Target: GxxExxY protein from Candidatus Magasanikbacteria, MVNNNYTLRRNDLLYPELSYKINGVLFGVHNAIGGNNLERYVQKAVAIGLKKVRLKFEEQYYVPIKYNDKIVGKYFLDFLIEDKVVLELKRGRFIPKNIYSQVGQYLDSLGFKLAIIGCFAQDCVVIKRIVNHNLFS

Starting binder, a nanobody and the first parent, numbered sequentially along the chain: EVQLQESGGGLVQAGGSLRLSCAASGSLTDFDIVGWYRQAPGKQREVVAVIFGGDITLYVDSVKGRFTISRDNAKNTVYLQMNSLKPEDTAVYYCNVAALLSFRPAEWGKGTLVTVSS

Folding the sequences together gives this model.
Amino acid sequence: MVNNNYTLRRNDLLYPELSYKINGVLFGVHNAIGGNNLERYVQKAVAIGLKKVRLKFEEQYYVPIKYNDKIVGKYFLDFLIEDKVVLELKRGRFIPKNIYSQVGQYLDSLGFKLAIIGCFAQDCVVIKRIVNHNLFS
Amino acid sequence: EVQLQESGGGLVQAGGSLRLSCAASGSLTDFDIVGWYRQAPGKQREVVAVIFGGDITLYVDSVKGRFTISRDNAKNTVYLQMNSLKPEDTAVYYCNVAALLSFRPAEWGKGTLVTVSS
């Protein structure tokens, strides 16, 4: 029987220690406050959790949206962690497909390899990973 | 493992004030989050106000400017001062505490009923 670990080794292991700590914070926050809370409440709880595991982060990281070299909009990442990993928080179980494309685009423009989306549903947290395909193709 | 007891609920006319108290059987400084939730009949429990760590507060928009959360660590008590009360504030109010990196669920009080009449 073939060991499927071959297929996960290079792309699925981006920042494994950092990802483990981030995932632990997301699970710990959900254990403490549950799902279906205000998005700002979840954001503040996650910020406290990140501090407790001694991760450096910025909240509400500014991303300009540009067209023809002009700023036509702006976006704020919920967290940039260790200058490496974007963390976005959502309520509910599902992420619209356009959000995957949007996040992928600004990962590429900013030069980051990985985004994690933590979806706080009532019964669980769902963790999704978005990998910057331009760094691996 | 901590016991929480709310008090201070009751019937009040719109525009009035109430102060809720929540006495804890242990030290409030052991928790990362101390707060108040409420549940109106037929609705889900919602956050009202919380204190993170020592000083950071968050309020739901519908109570901002009217309600104030505070705590007295020497008395192991958290308070909710509710001013300018409205009929839509009618609910059972629960206090709760949580430690973020524990594997224990949040601890909840039994609730105190607040009824705001028009």

Every structure and every effect on binding described here comes from computer prediction; nothing was measured in a laboratory.

## Arg104 to glutamate

Against the parent, glutamate in place of Arg104 likely loses on binding, and by a wide margin. Arg104 sits in CDR3, where it makes only slight contact with the target's Asn31. The mutation swaps a positive side chain for a negative one, and the model can no longer place the binder with confidence. So small a contact doesn't explain so large a predicted drop. The parent stays as it was.

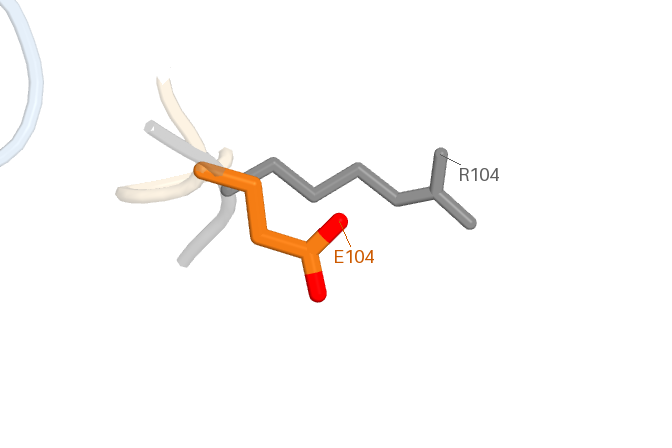
Glutamate in place of Arg104, laid onto the earlier design's pose: the old side chain is gray and the new one orange, while target residues, blue in these close-ups, are too far away to be drawn. Throughout, dashed lines are the polar contacts of just the one model drawn; the discussion ignores those that don't recur across predictions.

## Leu100 to glycine

Glycine in place of Leu100, when compared with the parent, produces much looser predicted binding. Leu100, in CDR3, rests against Val29 and Ile48 of the target, two greasy residues. Glycine has no side chain to offer them, and the variant gets no trustworthy placement. The likely reason is the lost hydrophobic contact, since this is the only mutation. The parent is kept.

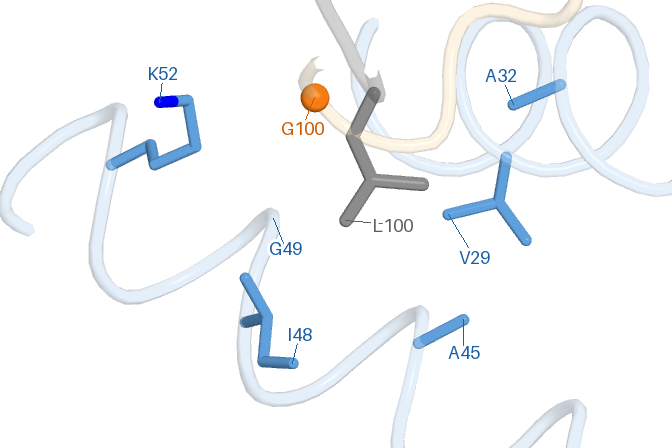
Glycine in place of Leu100, laid onto the earlier design's pose, with target residues Val29, Ile48 and Lys52 among those drawn.

## Leu100 to serine, Leu101 to methionine

With serine in place of Leu100 and methionine in place of Leu101, binding to the target is presumably reduced, again by a lot. In the parent, Leu100 meets Val29 and Ile48, while its CDR3 neighbor Leu101 lies against the target's Lys52. The variant has no reliable pose, so there are no new contacts to compare. Serine is small and polar, probably a poor partner for Val29 and Ile48, but methionine's share can't be separated. The parent doesn't change.

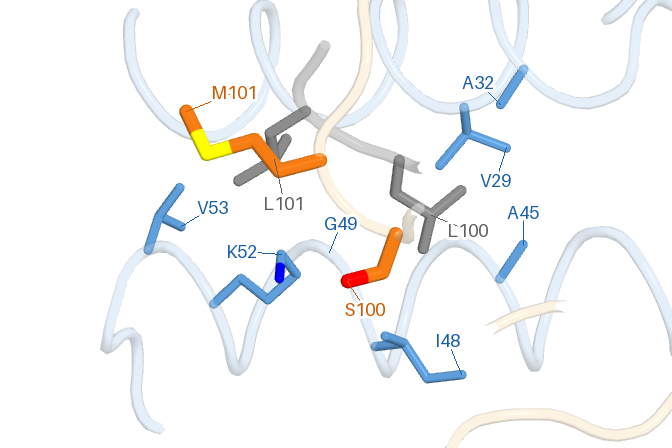
Serine in place of Leu100 and methionine in place of Leu101, laid onto the earlier design's pose, with target residues Val29, Ile48 and Lys52 among those drawn.

## Asp32 to threonine, Phe52 to valine

Binding to the target is what is examined for the variant with threonine in place of Asp32 and valine in place of Phe52, and the predicted result is a loss relative to the parent. Asp32, in CDR1, forms a salt bridge with the target's Lys52; threonine carries no charge and only grazes it. Phe52, in CDR2, covers Tyr41, Lys44, Ala45 and Ile48, and the smaller valine gives up Ala45. The binder's Tyr37, Tyr59 and Asp61 also lose polar contacts with Tyr41 or Arg40, though Leu101 gains Gly49. The missing salt bridge is a plausible cause, but the two mutations came together. The parent stands.

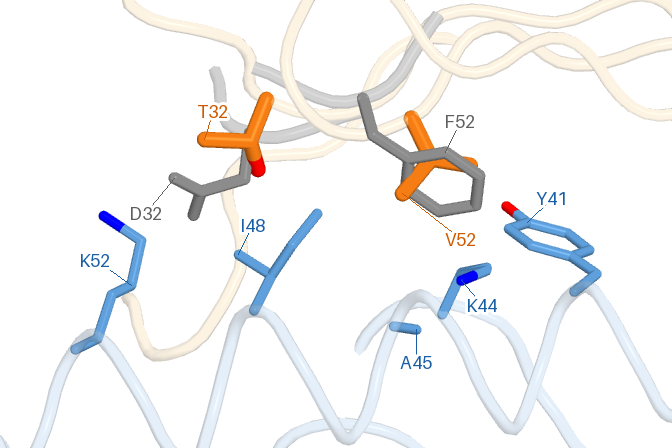
Threonine in place of Asp32 and valine in place of Phe52, with target residues Tyr41, Lys44, Ala45, Ile48 and Lys52.

## Leu58 to tyrosine, Pro105 to tyrosine

If tyrosine were put in place of both Leu58 and Pro105, binding of this binder to the target would probably be badly compromised. Leu58, in CDR2, nestles against Arg40 and Tyr41 of the target. Pro105, in CDR3, makes only a light contact with Asn31. With two bulky aromatic rings added, the model finds no dependable pose. Crowding is one possible reason, but nothing here shows which tyrosine matters more. The parent is unchanged.

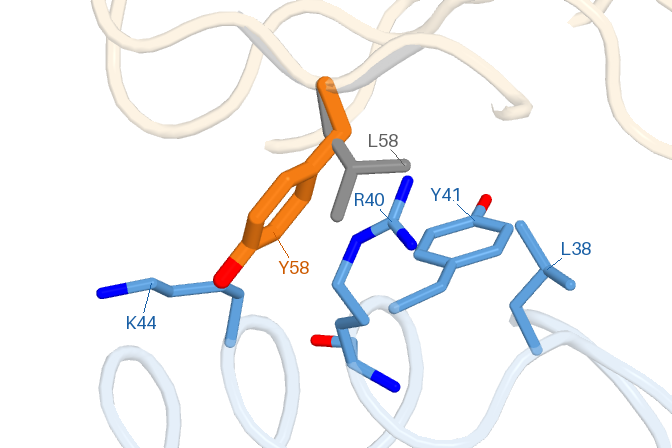
Tyrosine in place of Leu58, laid onto the earlier design's pose, with target residues Leu38, Arg40, Tyr41 and Lys44.

## Leu100 to isoleucine

Against the parent, isoleucine in place of Leu100 likely wins on binding. The new side chain still rests against Val29 and Ile48, and the residue's backbone now hydrogen-bonds to the target's Lys52. Nearby, Asp32 shifts its packing from Lys52 to Ile48, and Tyr37 settles against Tyr41. Isoleucine is as greasy as leucine, so the hydrophobic contact survives; the added hydrogen bond may account for the gain. Ile100 is carried forward in the new parent.

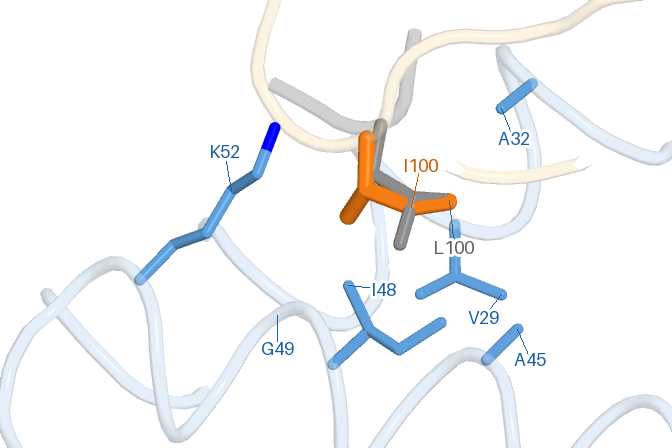
Isoleucine in place of Leu100, with target residues Val29, Ala32, Ala45, Ile48, Gly49 and Lys52.

## Tyr59 to aspartate, Leu101 to isoleucine

Aspartate in place of Tyr59 together with isoleucine in place of Leu101, when compared with the parent, produces looser predicted binding. At the edge of CDR2, Tyr59 only brushes the target's Arg40; Asp59 makes a backbone hydrogen bond to it. Leu101 now sits against Val25 and Gly49, but Ile101 trades both for Lys52. Ile100 also loses its backbone hydrogen bond to Lys52, while Phe103 gains contact with Phe27. The lost contacts around CDR3 may outweigh the gains, though neither mutation is isolated. The parent keeps Tyr59 and Leu101.

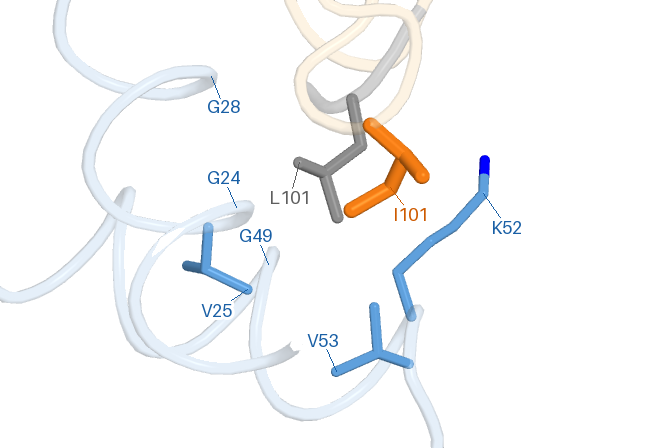
Isoleucine in place of Leu101, with target residues Gly24, Val25, Gly28, Gly49, Lys52 and Val53.

## Val50 to asparagine, Ala106 to leucine

With asparagine in place of Val50 and leucine in place of Ala106, binding to the target is presumably much reduced. Val50, in CDR2, lies against the target's Tyr41, and Asn50 still does. At the end of CDR3, Ala106 lightly touches Ala32; Leu106 spreads slight contacts over Asn31, Ala32, Ile33 and Gly34. The binder's Tyr59 and Val60 gain backbone hydrogen bonds to Tyr41, but its Ile33 and Tyr37 lose their packing there, and Tyr37 its hydrogen bond too. That disruption around Tyr41 may explain the drop, without showing which mutation causes it. The parent remains.

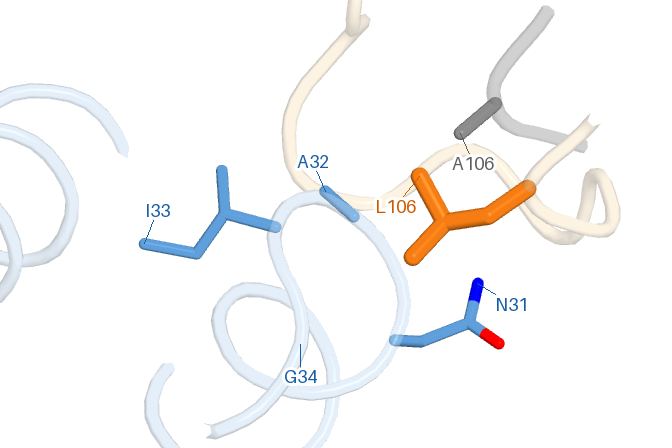
Leucine in place of Ala106, with target residues Asn31, Ala32, Ile33 and Gly34.

## Phe31 to threonine, Asp32 to asparagine

Binding to the target is what is examined for the variant with threonine in place of Phe31 and asparagine in place of Asp32, and the predicted result is a large loss relative to the parent. Both positions are in CDR1. Phe31 has no lasting contact with the target, whereas Asp32 packs against Ile48 and forms a salt bridge with Lys52. Asparagine resembles aspartate in size but is uncharged, so it can't keep that salt bridge, a likely part of the problem. The model offers no credible pose to check this against. The parent stays.

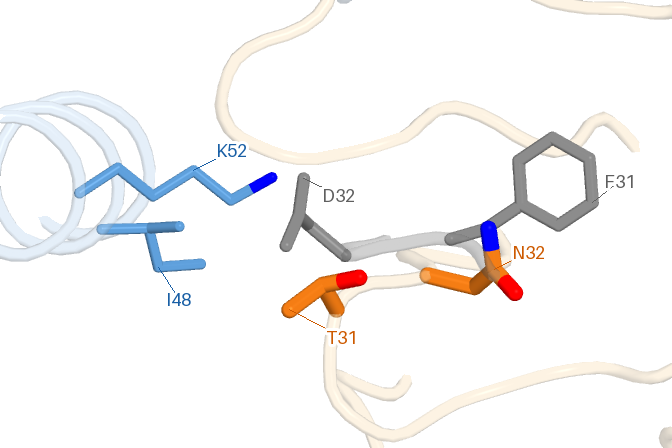
Threonine in place of Phe31 and asparagine in place of Asp32, laid onto the earlier design's pose, with target residues Ile48 and Lys52.

## Ile100 to leucine, Ser102 to aspartate

If leucine were put back in place of Ile100, with aspartate in place of Ser102, binding of this binder to the target would probably be compromised. Leu100 still meets Val29 and Ile48, but the backbone hydrogen bond to Lys52 disappears. Ser102, also in CDR3, grazes Asn31; Asp102 has no steady contact. Tyr37 and Leu58 lose packing on Tyr41 and Arg40 respectively. Losing the hydrogen bond is consistent with the earlier preference for isoleucine over leucine, but Asp102 may contribute as well. The parent retains Ile100 and Ser102.

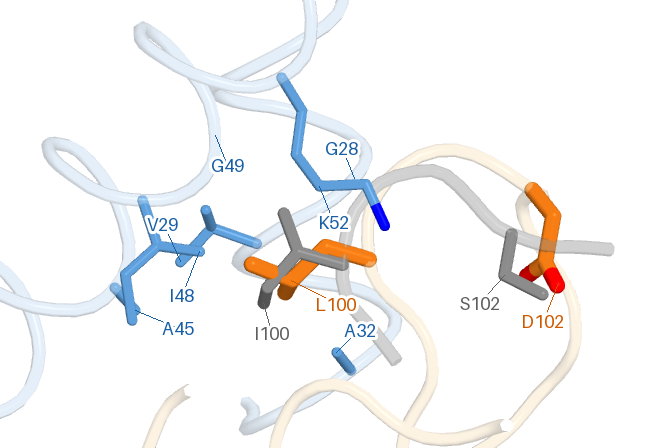
Leucine in place of Ile100 and aspartate in place of Ser102, with target residues Val29, Ile48 and Lys52 among those drawn.

## Leu58 to isoleucine, Ile100 to phenylalanine

Against the parent, isoleucine in place of Leu58 plus phenylalanine in place of Ile100 likely loses on binding, and heavily. Leu58 covers Arg40 and Tyr41, while Ile100 touches Val29 and Ile48 and hydrogen-bonds through its backbone to Lys52. The variant can't be placed with any assurance. Phenylalanine is greasy enough for Val29 and Ile48 but larger than isoleucine, so it may simply not fit; the change at Leu58 clouds that reading. The parent is retained.

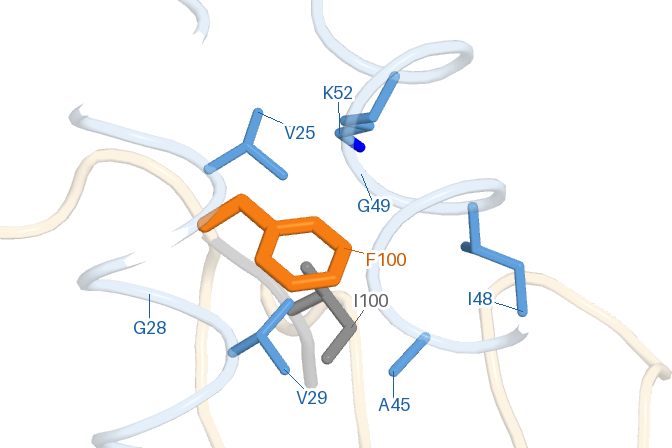
Phenylalanine in place of Ile100, laid onto the earlier design's pose, with target residues Val29, Ile48 and Lys52 among those drawn.

## Ala99 to isoleucine, Phe103 to glycine

Isoleucine in place of Ala99 together with glycine in place of Phe103, when compared with the parent, produces tighter predicted binding. Both residues are in CDR3. Ala99 only skims Ala32, and Ile99 adds a light touch on Lys52. Phe103 has no steady contact, while Gly103 comes just within reach of Asn31. Ala106 gains a backbone-to-backbone hydrogen bond with Ala32, although Tyr37 and Ala98 lose some packing. That new bond may help, but the direct changes are small and the credit can't be divided. Both mutations join Ile100 in the new parent.

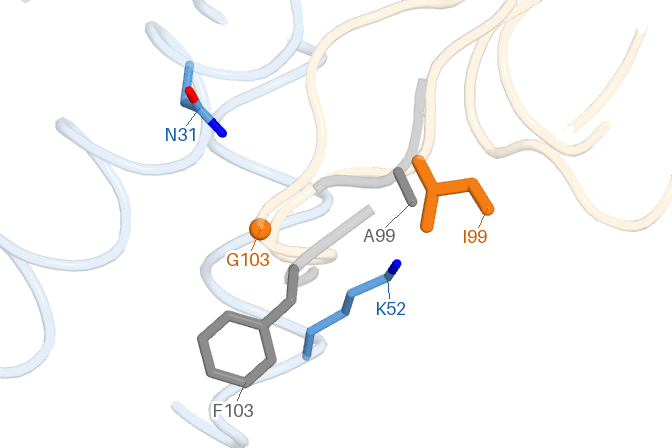
Isoleucine in place of Ala99 and glycine in place of Phe103, with target residues Asn31 and Lys52.

## Tyr59 to lysine, Leu101 to isoleucine

With lysine in place of Tyr59 and isoleucine in place of Leu101, binding to the target is presumably reduced by a wide margin. Tyr59 lightly touches Leu38 and Arg40; Lys59 forms a backbone hydrogen bond to Arg40. Leu101 packs against Val25, Gly28 and Gly49, of which Ile101 keeps only Val25. The hydrogen bond between Ala106 and Ala32 goes too, despite new packing by Asp32, Leu58 and Ala98. As in the earlier pairing with Asp59, Ile101 has a poorer hold on this patch, a possible shared cause. The parent doesn't move.

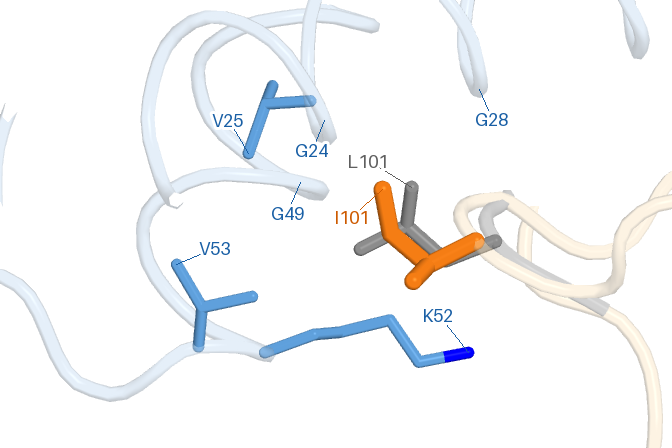
Isoleucine in place of Leu101, with target residues Gly24, Val25, Gly28, Gly49, Lys52 and Val53.

## Gly54 to aspartate, Ile56 to threonine

Binding to the target is what is examined for the variant with aspartate in place of Gly54 and threonine in place of Ile56, and the predicted result is a gain over the parent. Neither CDR2 residue has a steady contact beforehand; afterwards, both lightly touch the target's Lys44. A negative aspartate near a positive lysine is favorable chemistry and may contribute, though threonine's part isn't separated. Asp54 and Thr56 are carried forward with Ile99, Ile100 and Gly103.

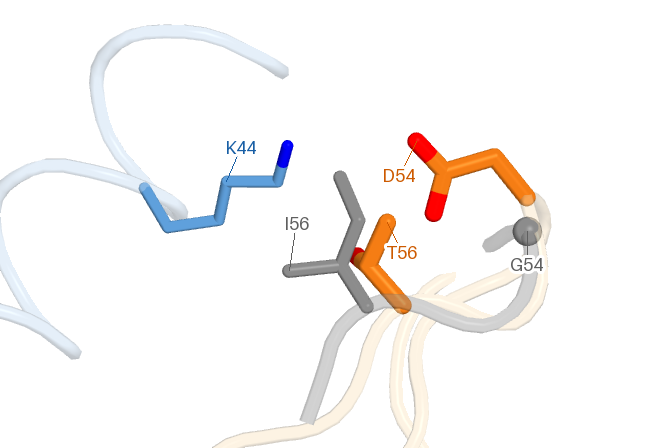
Aspartate in place of Gly54 and threonine in place of Ile56, with target residue Lys44.

## Leu101 to alanine, Pro105 to glycine

If alanine were put in place of Leu101 and glycine in place of Pro105, binding of this binder to the target would probably be severely compromised. Leu101 fills a patch formed by Val25, Gly28 and Gly49; Ala101 merely skims Gly28 and Asn31. Gly105 loses the light touch Pro105 had on Asn31. Farther off, Tyr37 drops its hydrogen bond to Asn37, and Val47 and Val60 come away from Leu38, while Ile100 gains Val29. Alanine is probably too small to replace leucine, but Gly105 may add to the damage. The parent persists.

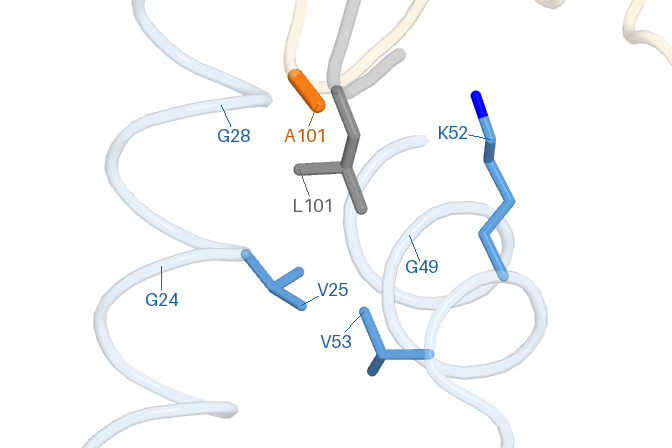
Alanine in place of Leu101, with target residues Gly24, Val25, Gly28, Gly49, Lys52 and Val53.

## Leu101 to glutamate

Against the parent, glutamate in place of Leu101 likely loses on binding. Glu101 gives up the packing on Val25 and Gly49 and keeps only slight contact with Gly28 and Asn31. Asp32 gains packing on Lys52, and Ile100 gains Gly28 and Val29, but these don't make up for it in the prediction. A charged side chain is likely a poor match for a patch that leucine fills with greasy contact. Here the mutation stands alone, so the predicted loss belongs to it. The parent holds.

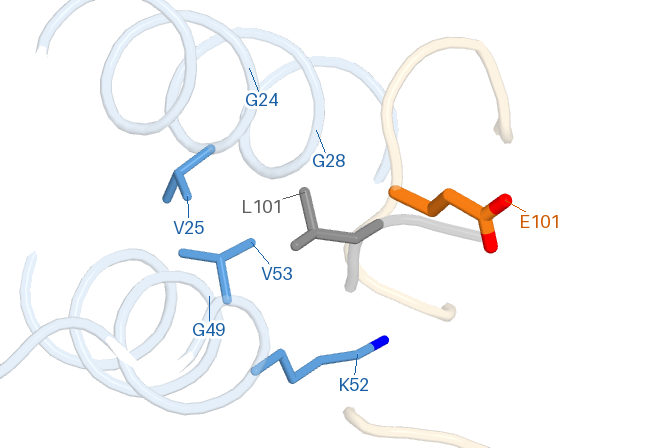
Glutamate in place of Leu101, with target residues Gly24, Val25, Gly28, Gly49, Lys52 and Val53.

## The best design

The overall best is the parent carrying Asp54, Thr56, Ile99, Ile100 and Gly103, predicted to bind far better than the starting design: EVQLQESGGGLVQAGGSLRLSCAASGSLTDFDIVGWYRQAPGKQREVVAVIFGDDTTLYVDSVKGRFTISRDNAKNTVYLQMNSLKPEDTAVYYCNVAIILSGRPAEWGKGTLVTVSS

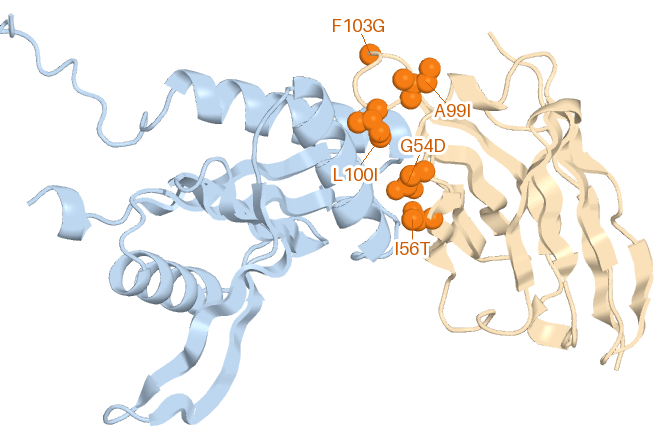
The whole final complex, with the target pale blue, the binder pale orange, and the side chains that differ from the start shown as orange spheres.

## What this target wants from a binder

The predictions favor a greasy CDR3 tip. Position 100 wants a mid-sized hydrophobic side chain against Val29 and Ile48: isoleucine beats leucine, and glycine fails on its own. Serine and phenylalanine also fare badly, though only in pairs. Position 101 favors leucine against Val25, Gly28 and Gly49. Glutamate is worse by itself, while methionine, isoleucine and alanine appear only in losing combinations.

In CDR1, an acid at position 32 suits the target's Lys52. Both uncharged replacements accompany predicted losses, though always beside a second mutation. In CDR2, Phe52, Leu58 and Val50 cover the area around Tyr41, and every change tried at them belongs to a losing pair, so keeping them is the cautious choice. Asp54 and Thr56, near Lys44, are favored together, as are Ile99 and Gly103.

The framework contributes too: Tyr37 hydrogen-bonds to Asn37 and Tyr41, while Val47 and Val60 pack against Leu38. None of these three was mutated, so their importance is inferred from contacts alone.

What to avoid is shrinking or charging the greasy CDR3 contacts, removing the acid opposite Lys52, and reversing the charge at Arg104, whose large predicted penalty remains unexplained. Pro105 also seems best left alone, since both tyrosine and glycine there come with large predicted losses, but neither was tested by itself.